# Reading a nanobody interface with Immunity protein 53

The target is Immunity protein 53 from Bacillales, or possibly one domain of it. The binder is a nanobody of 123 residues.

Target sequence: MRKYVKLEVPEVNIHPLRITEGWKVNYNNFFEIDPRNLEPDDDCWFMFTESLLQLYHEKSSITLDLGWNLDISPDGNYLVWIIKNMDWENPIHEFTSDNYKKVIEYIEFHLKQITFTW

Starting nanobody: EVQLVESGGGVVQPGGSLRLSCAASGFIFANFGMYWYRQAAGIERELIAAIKKKGNKYYVDSVKGRFTISRDNSENTMYLQMNSLRAEDTGLYYCARDKILGGLPLSYADLIWGQGTLVTVSS

Predicted complex (target, then binder):
């Protein structure tokens, strides 16, 4: 993490995720930005933090947490943890990828799976 | 309410060691990355180390190899082990957390701060 820098936020849209029944959105800063299309000096990299999306499914006490591992770095990856009972020490599922589409597919698969299991 | 309380500062000789603690309350500690900043006289606060909620650790070059950041989520506490201390490490040490979970990139206005703990390395 570098010294404080004031930046104008890029004008980008939130990705329209298909969130199934029973999930609460704790926060969503998962923008429609494909990291594979960004040059290393693109200002959009400032949108790639470890806290992009967090969803909570109350019936199962499951949290789905998406972030970009290695904050603001083009060398990072999306990292998805699925956590049960707030046990951040032992995620029940982990997925890492720099592929925007694969991350969406992974997230939406598990949202649906958990909705229909619990 | 969110509180961050630093402790462990003091006076130490060059080459000595100190361990700082940041006790956190009022939030789910495991959800947040945590930061150590330091402020020498006449200088803006500078980030020196970070530990992210998923375990990644970051250090600035001036402390790399000498300082170790860690966290104990069961105790809601972050630590900074400072070894091989130098006169230039003298300053007020703050722990910090992002003000808004899932917020935009880091700036001073986007942080919640502790009160600081003073470290003096006297030659």
């Amino acid at each position: 993490m570098r010294k404080y820098v004031k930046l104008e936020v890029p004008e980008v849209n939130i990705h329209p995720l298909r969130i199934t029944e029973g999930w609460k959105v704790n926060y969503n800063n998962f923008f429609e930005i494909d990291p594979r299309n960004l040059e290393p000096d693109d200002d959009c990299w400032f949108m790639f933090t470890e806290s992009l999306l967090q969803l909570y499914h109350e019936k199962s006490s499951i949290t789905l947490d998406l972030g970009w591992n290695l904050d603001i770095s083009p060398d990072g990856n999306y990292l998805v943890w699925i956590i049960k009972n707030m046990d951040w020490e032992n995620p029940i599922h982990e997925f890492t990828s720099d592929n925007y589409k694969k991350v969406i597919e992974y997230i939406e698969f598990h949202l649906k799976q958990i909705t229909f299991t619990w | 309410e969110v509180q961050l309380v630093e402790s462990g500062g003091g006076v130490v000789q060059p080459g000595g060691s100190l361990r700082l603690s940041c006790a956190a309350s009022g939030f789910i500690f495991a959800n947040f990355g945590m930061y150590w900043y330091r402020q020498a006289a006449g200088i803006e606060r500078e980030l020196i180390a970070a530990i992210k909620k998923k375990g990644n650790k970051y250090y600035v070059d001036s402390v790399k190899g000498r300082f170790t950041i860690s966290r104990d989520n069961s105790e809601n506490t972050m630590y900074l082990q400072m070894n091989s201390l130098r006169a230039e490490d003298t300053g007020l040490y703050y722990c910090a957390r992002d003000k808004i979970l899932g917020g935009l990139p880091l700036s001073y206005a986007d942080l919640i701060w502790g009160q600081g703990t003073l470290v003096t390395v006297s030659s």

The site on the target spans strand residues such as Y27, Q54, D65 and W81, loop residues including Y4, E50, D71 and W88, and F46 on a helix. Numbering runs sequentially along each chain and follows no antibody scheme.

All structures and binding outcomes here are computed predictions, and none has been measured. Each mutant is made from, and compared with, the best design so far, called the template.

## CDR1 and the far end of CDR3

In the nanobody, N31 hydrogen bonds to target Q54 and rests against target W88, while S107 lies on target Y4. Does changing N to Q at position 31 and S to L at position 107 compromise binding? No, predicted binding is intact. Q31 keeps both partners, and L107 only grazes target residues Y4 through L7. Neither change is kept.

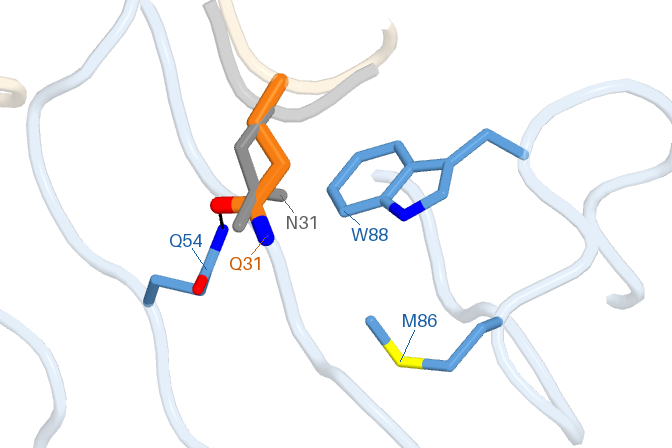
N to Q at position 31, with the old side chain gray, the new one orange, and target Q54, M86 and W88 blue. Only one of the repeated predictions is pictured each time, with dashes for its possible hydrogen bonds; the text goes by what most predictions agree on, which may be fewer bonds.

What follows from S to N at position 107 alone, replacing the serine on target Y4? Probably no change in predicted engagement, so the template stays. N107 finds no lasting partner, which suggests that the serine's contact contributes little.

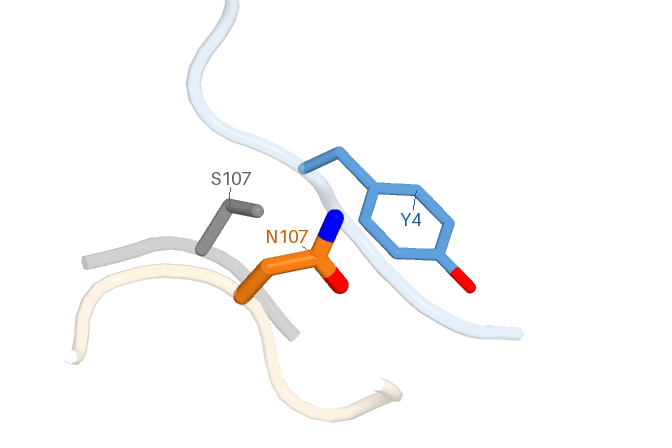
S to N at position 107, beside target Y4.

Next to that serine, the binder's Y108 has no stable contact with the target. Do S to I at position 107 and Y to V at position 108 give better affinity? No, modelled affinity is about equal. I107 brushes target Y4 and V5, and V108 meets target R2, apparently with no net benefit. Both are left behind.

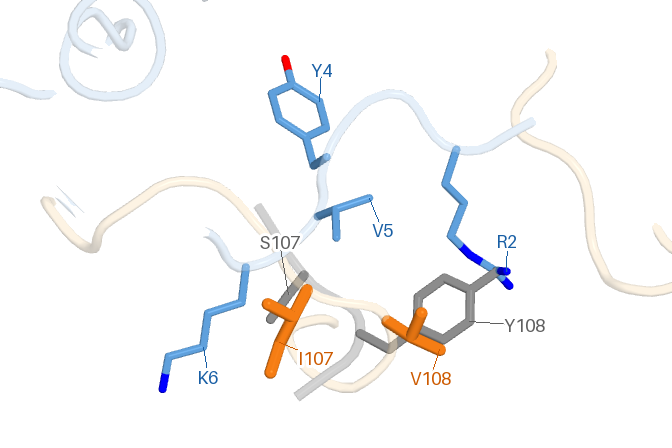
S to I at position 107 and Y to V at position 108, with target R2, Y4, V5 and K6.

## CDR2 and the target's strands

The binder's K54 lies against target D65, L79 and W81, forming a salt bridge with D65 and hydrogen bonds to the backbone of D65 and L79. Its L104 touches target V9 and M47. What's the verdict on K to E at position 54 with L to M at position 104? Unfavourable, with far weaker predicted binding.

The mutant cannot be placed reliably on the target. Repulsion between the new glutamate and target D65 is a plausible cause, although the methionine may share the blame.

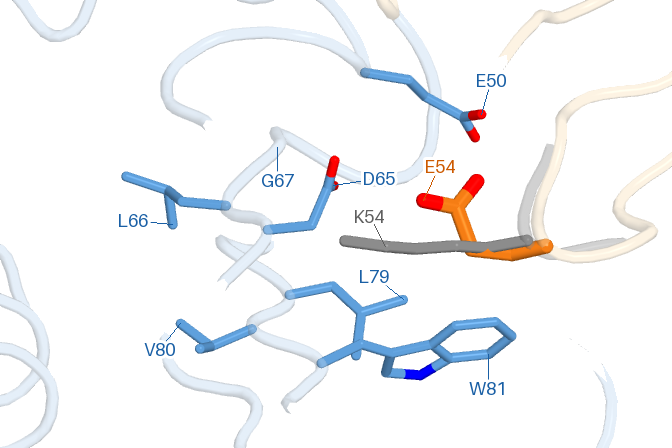
K to E at position 54, overlaid on the template's pose near target D65, L79 and W81.

The binder's N56 just reaches target N69 and L70. Does N to G at position 56 hurt binding? No, it is predicted to hold steady, and the template stays. Glycine gives up that light contact, while the binder's K53 gains packing against target W88. The asparagine seems dispensable in this setting.

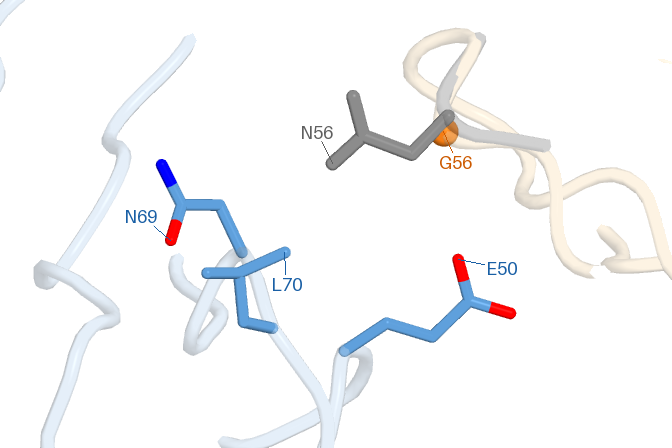
N to G at position 56, with target E50, N69 and L70.

## Around target W88, and along CDR3

In CDR1, the small A30 sits against target W88. What should we expect from A to Y at position 30? Probably stronger engagement, according to the prediction, and this mutant becomes the template. Y30 still lies on W88, and the nanobody shifts its pose. An aromatic ring offers tryptophan much more surface than a methyl group does, which may explain the gain.

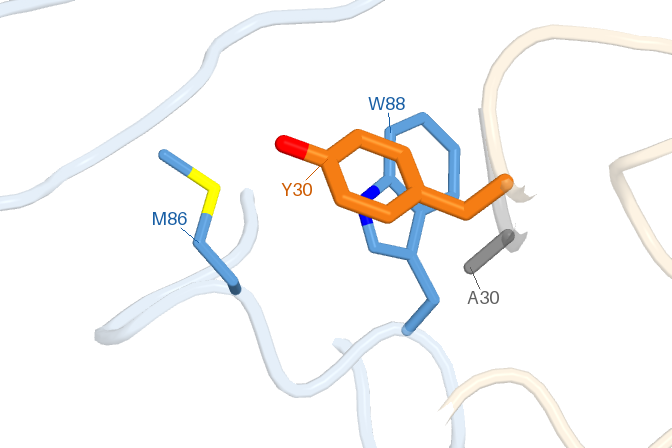
A to Y at position 30, beside target M86 and W88.

In CDR3, L106 grazes target R2. Does L to Y at position 106 improve on the new template's affinity? No, computed affinity is about the same, so leucine stays. The pose moves, Y106 settles on target L7, and the backbone of binder G102 hydrogen bonds to target N29. The two arrangements appear similarly good.

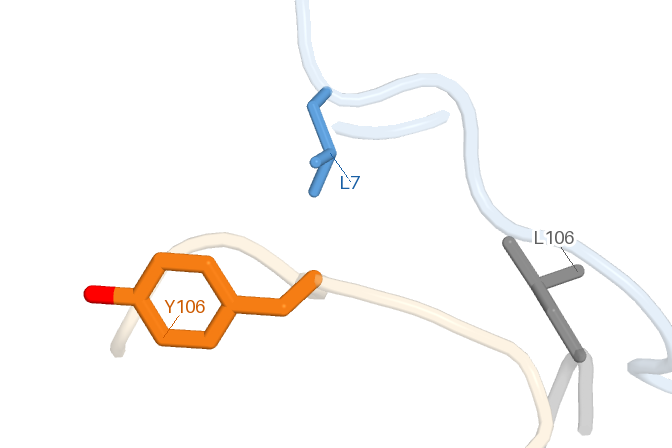
L to Y at position 106 near target L7, with the old binder overlaid on the new pose.

What's the verdict on pairing L to Y at position 106, near target R2, with Y to R at position 30, which replaces the ring on target W88? Unfavourable: predicted binding is far weaker, and no dependable pose emerges. Since Y106 alone is neutral on this template, the arginine is the likely cause. Its flexible, charged side chain may fit poorly where both alanine and tyrosine are accepted.

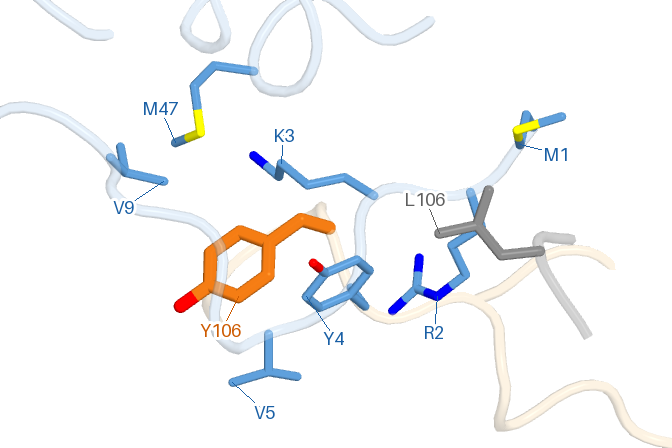
L to Y at position 106, overlaid on the template's pose near target R2, Y4, V9 and M47.

The binder's P105 also makes glancing contact with target R2. Does P to L at position 105 compromise binding? No, modelled binding is unchanged, and so is the template. In a shifted pose, L105 skims target I72 and binder L104 packs against target M47. One marginal contact at position 105 seems as good as another.

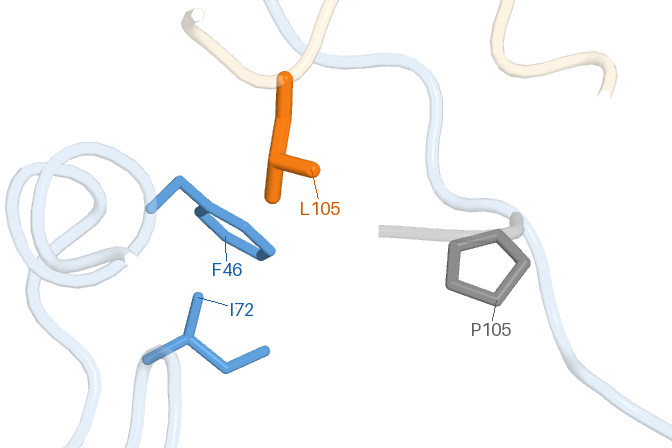
P to L at position 105 near target F46 and I72, with the old binder overlaid on the new pose.

What is the consequence of G to R at position 103, another binder residue that brushes target R2? Engagement is expected to stay about the same, and the change is dropped. R103 has no consistent partner, though the backbone of binder G102 gains a hydrogen bond to target T49. The arginine may simply point into solvent.

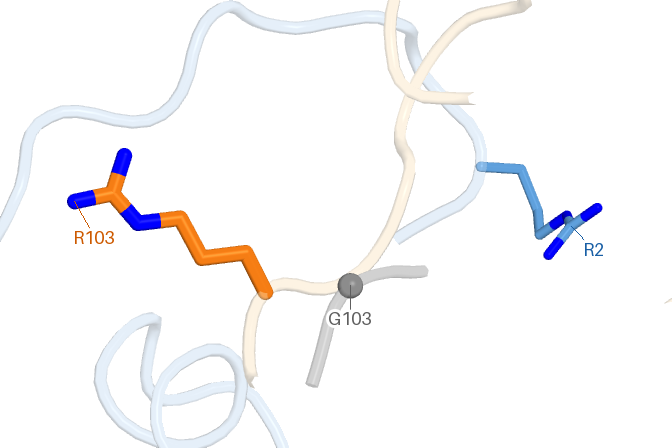
G to R at position 103, with target R2.

## The polar patch around target E50 and Q54

The binder's K53 hydrogen bonds to target Y27 and S51 and forms a salt bridge with target D65. It also has a backbone hydrogen bond with target E50 and leans on both E50 and W88. Does K to H at position 53, together with P to W at position 105 near target R2, give better affinity? No, predicted affinity is far poorer.

The model finds no convincing placement. Histidine is shorter than lysine and mostly neutral, so it probably cannot sustain that network, but the bulky tryptophan could also interfere.

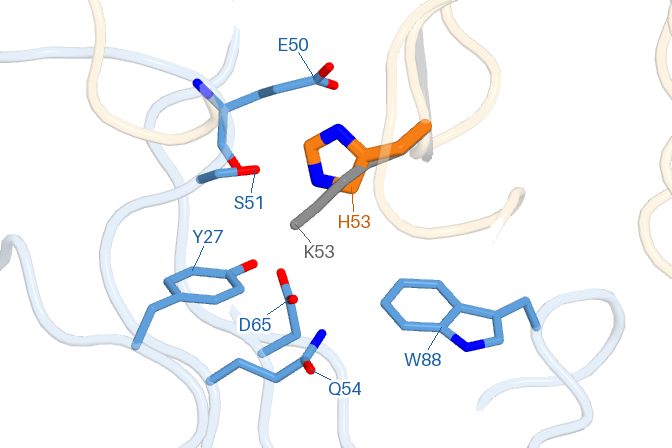
K to H at position 53, overlaid on the template's pose among target Y27, E50, S51, D65 and W88.

In the current template, N31 hydrogen bonds to target Q54. What's the verdict on N to Q at position 31, this time alone? Unfavourable, with weaker computed binding. Q31 loses the bond and only skims target Q54 and W88. Glutamine keeps that bond in the earlier mutant carrying A30, so the pose adopted with Y30 may leave less room for its extra length.

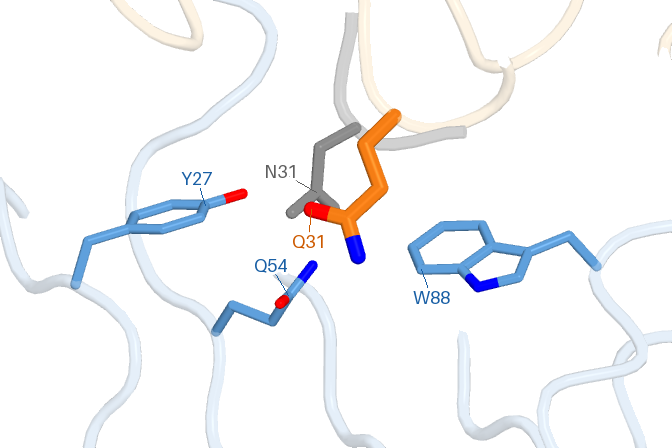
N to Q at position 31, with target Y27, Q54 and W88.

Beside N31 and its bond to target Q54, the binder's F32 lightly touches target E50. Do N to F at position 31 and F to L at position 32 compromise binding? Yes, predicted binding falls sharply, and the pose becomes uncertain. Phenylalanine cannot supply asparagine's side-chain hydrogen bond, and losing the ring at position 32 could disturb CDR1. This mutant cannot separate the two effects.

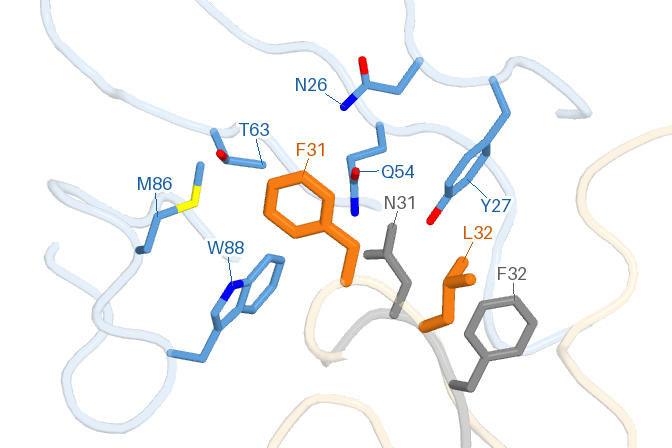
N to F at position 31 and F to L at position 32, near target Y27, Q54, M86 and W88.

## The base of CDR3 and its neighbouring loops

The binder's D98, at the start of CDR3, makes no regular contact with the target. What comes of D to P at position 98? Probably stronger engagement in the model, and this becomes the template.

Proline has no steady target partner either. Elsewhere, binder N56 gains a hydrogen bond to the backbone of target N69, while binder K54 loses its bonds to the backbone of target D65 and L79. These contacts do not clearly explain the gain. Proline might help by restricting the loop's shape.

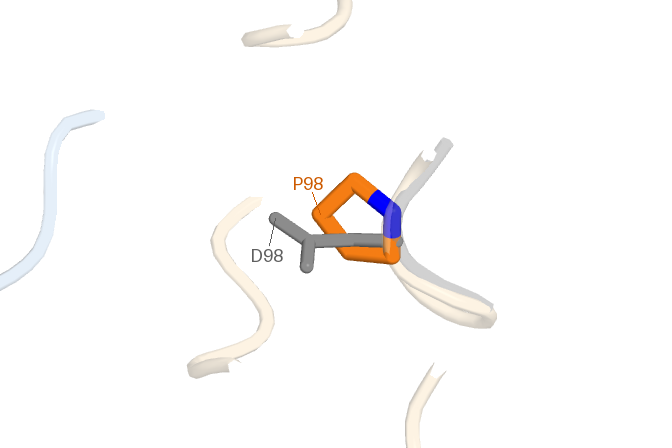
D to P at position 98, with no target residue close enough to draw.

The binder's Y30 rests on target W88, and its G102 grazes target T49 and S51. Do Y to I at position 30 and G to Q at position 102 raise affinity? No, expected affinity is much poorer.

I30 still contacts W88, and Q102 meets target N29. Binder K54 regains its bonds to the target backbone, but binder L104 loses its packing against target T49 and D71. Either the missing aromatic ring or a rearranged CDR3 could be responsible.

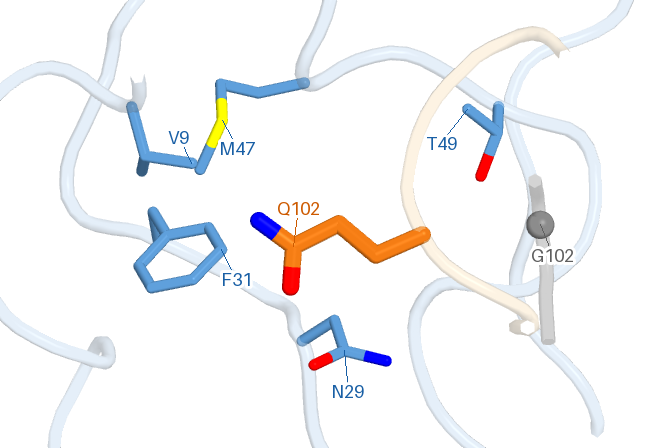
G to Q at position 102 near target N29, M47 and T49, with the old binder overlaid on the new pose.

What's the verdict on N to H at position 31, replacing the amide that bonds to target Q54? Strongly unfavourable for predicted binding. H31 lies against target W88 without that bond, and binder K52 loses a salt bridge to target E50, although binder K54 recovers its backbone partners. Together with the glutamine and phenylalanine mutants, this suggests that keeping the bond to Q54 matters more than adding bulk.

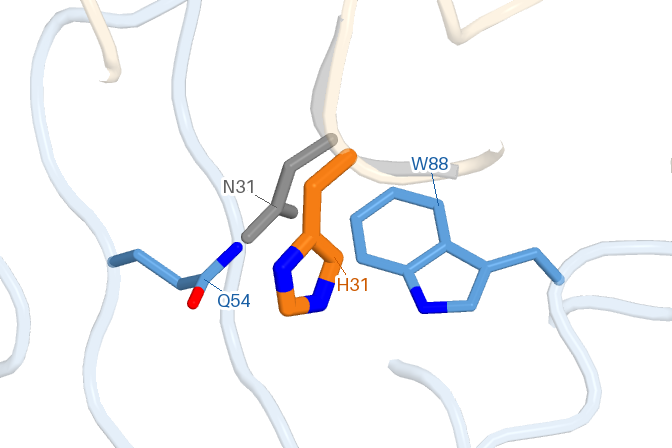
N to H at position 31, beside target Q54 and W88.

## Target loops around D71 and Y4

The binder's K52 lies along target E50 and forms salt bridges with both E50 and D71. Does K to R at position 52 weaken binding? Yes, modelled binding is weaker. Arginine keeps all those contacts, and binder K54 again bonds to the target backbone, so the contacts leave the loss unexplained. The broader charged group may fit less comfortably between the two acids.

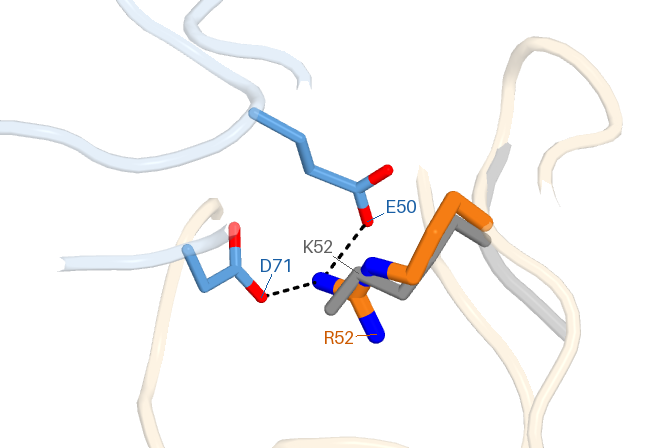
K to R at position 52, with target E50 and D71.

In this template, N56 hydrogen bonds to the backbone of target N69, and L106 sits on target F46. What follows from N to R at position 56 with L to Y at position 106? Engagement is predicted to be stronger, and both changes are kept.

R56 preserves the bond and adds packing against target L70. Y106 spreads across target Y4, V5, K6 and F46, and binder K54 regains its bonds to the backbone of target D65 and L79. The added contact surface probably helps, but neither change can claim the credit alone. Y106 is neutral on the earlier template, so any benefit from it may depend on P98 or R56.

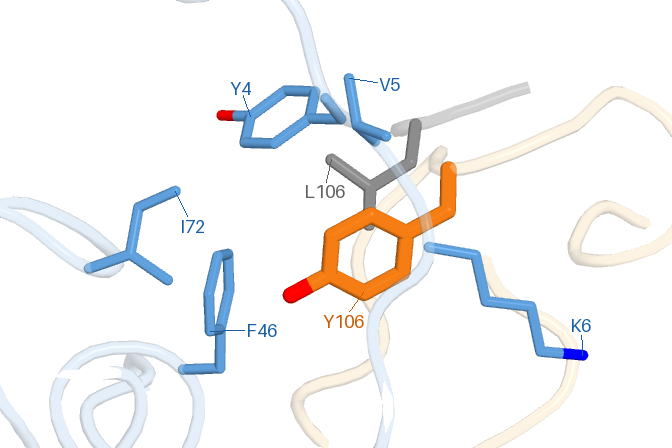
L to Y at position 106, among target Y4, V5, K6, F46 and I72.

## What this target wants from a binder

The best design of the series carries Y30, R56, P98 and Y106. Its predicted binding is far better than that of the starting nanobody, and its interface is modelled with confidence.

Final nanobody: EVQLVESGGGVVQPGGSLRLSCAASGFIFYNFGMYWYRQAAGIERELIAAIKKKGRKYYVDSVKGRFTISRDNSENTMYLQMNSLRAEDTGLYYCARPKILGGLPYSYADLIWGQGTLVTVSS

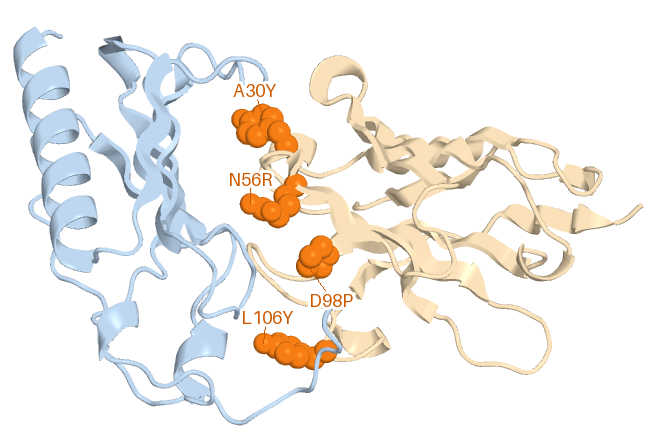
The whole final complex, with the target pale blue, the binder pale orange, and side chains that differ from the start as orange spheres.

The predictions favour lysines at binder positions 52, 53 and 54, facing the target's acidic E50, D65 and D71. Charge alone seems insufficient, since even arginine does worse at position 52. The evidence for positions 53 and 54 is less direct, resting on their contacts and on mutants with a second change.

In CDR1, they favour tyrosine at position 30 against target M86 and W88, and a compact asparagine at position 31 to hydrogen bond with target Q54. Around this core, they prefer proline at position 98, along with the pairing of arginine at 56, beside target N69 and L70, and tyrosine at 106, against target Y4 and F46.

The changes to avoid, on these predictions, are arginine at position 30, larger side chains at 31 once Y30 is present, and replacements within the run of lysines. Binder positions 103, 107 and 108 accept the changes tried without gaining from them, as does position 105 with leucine.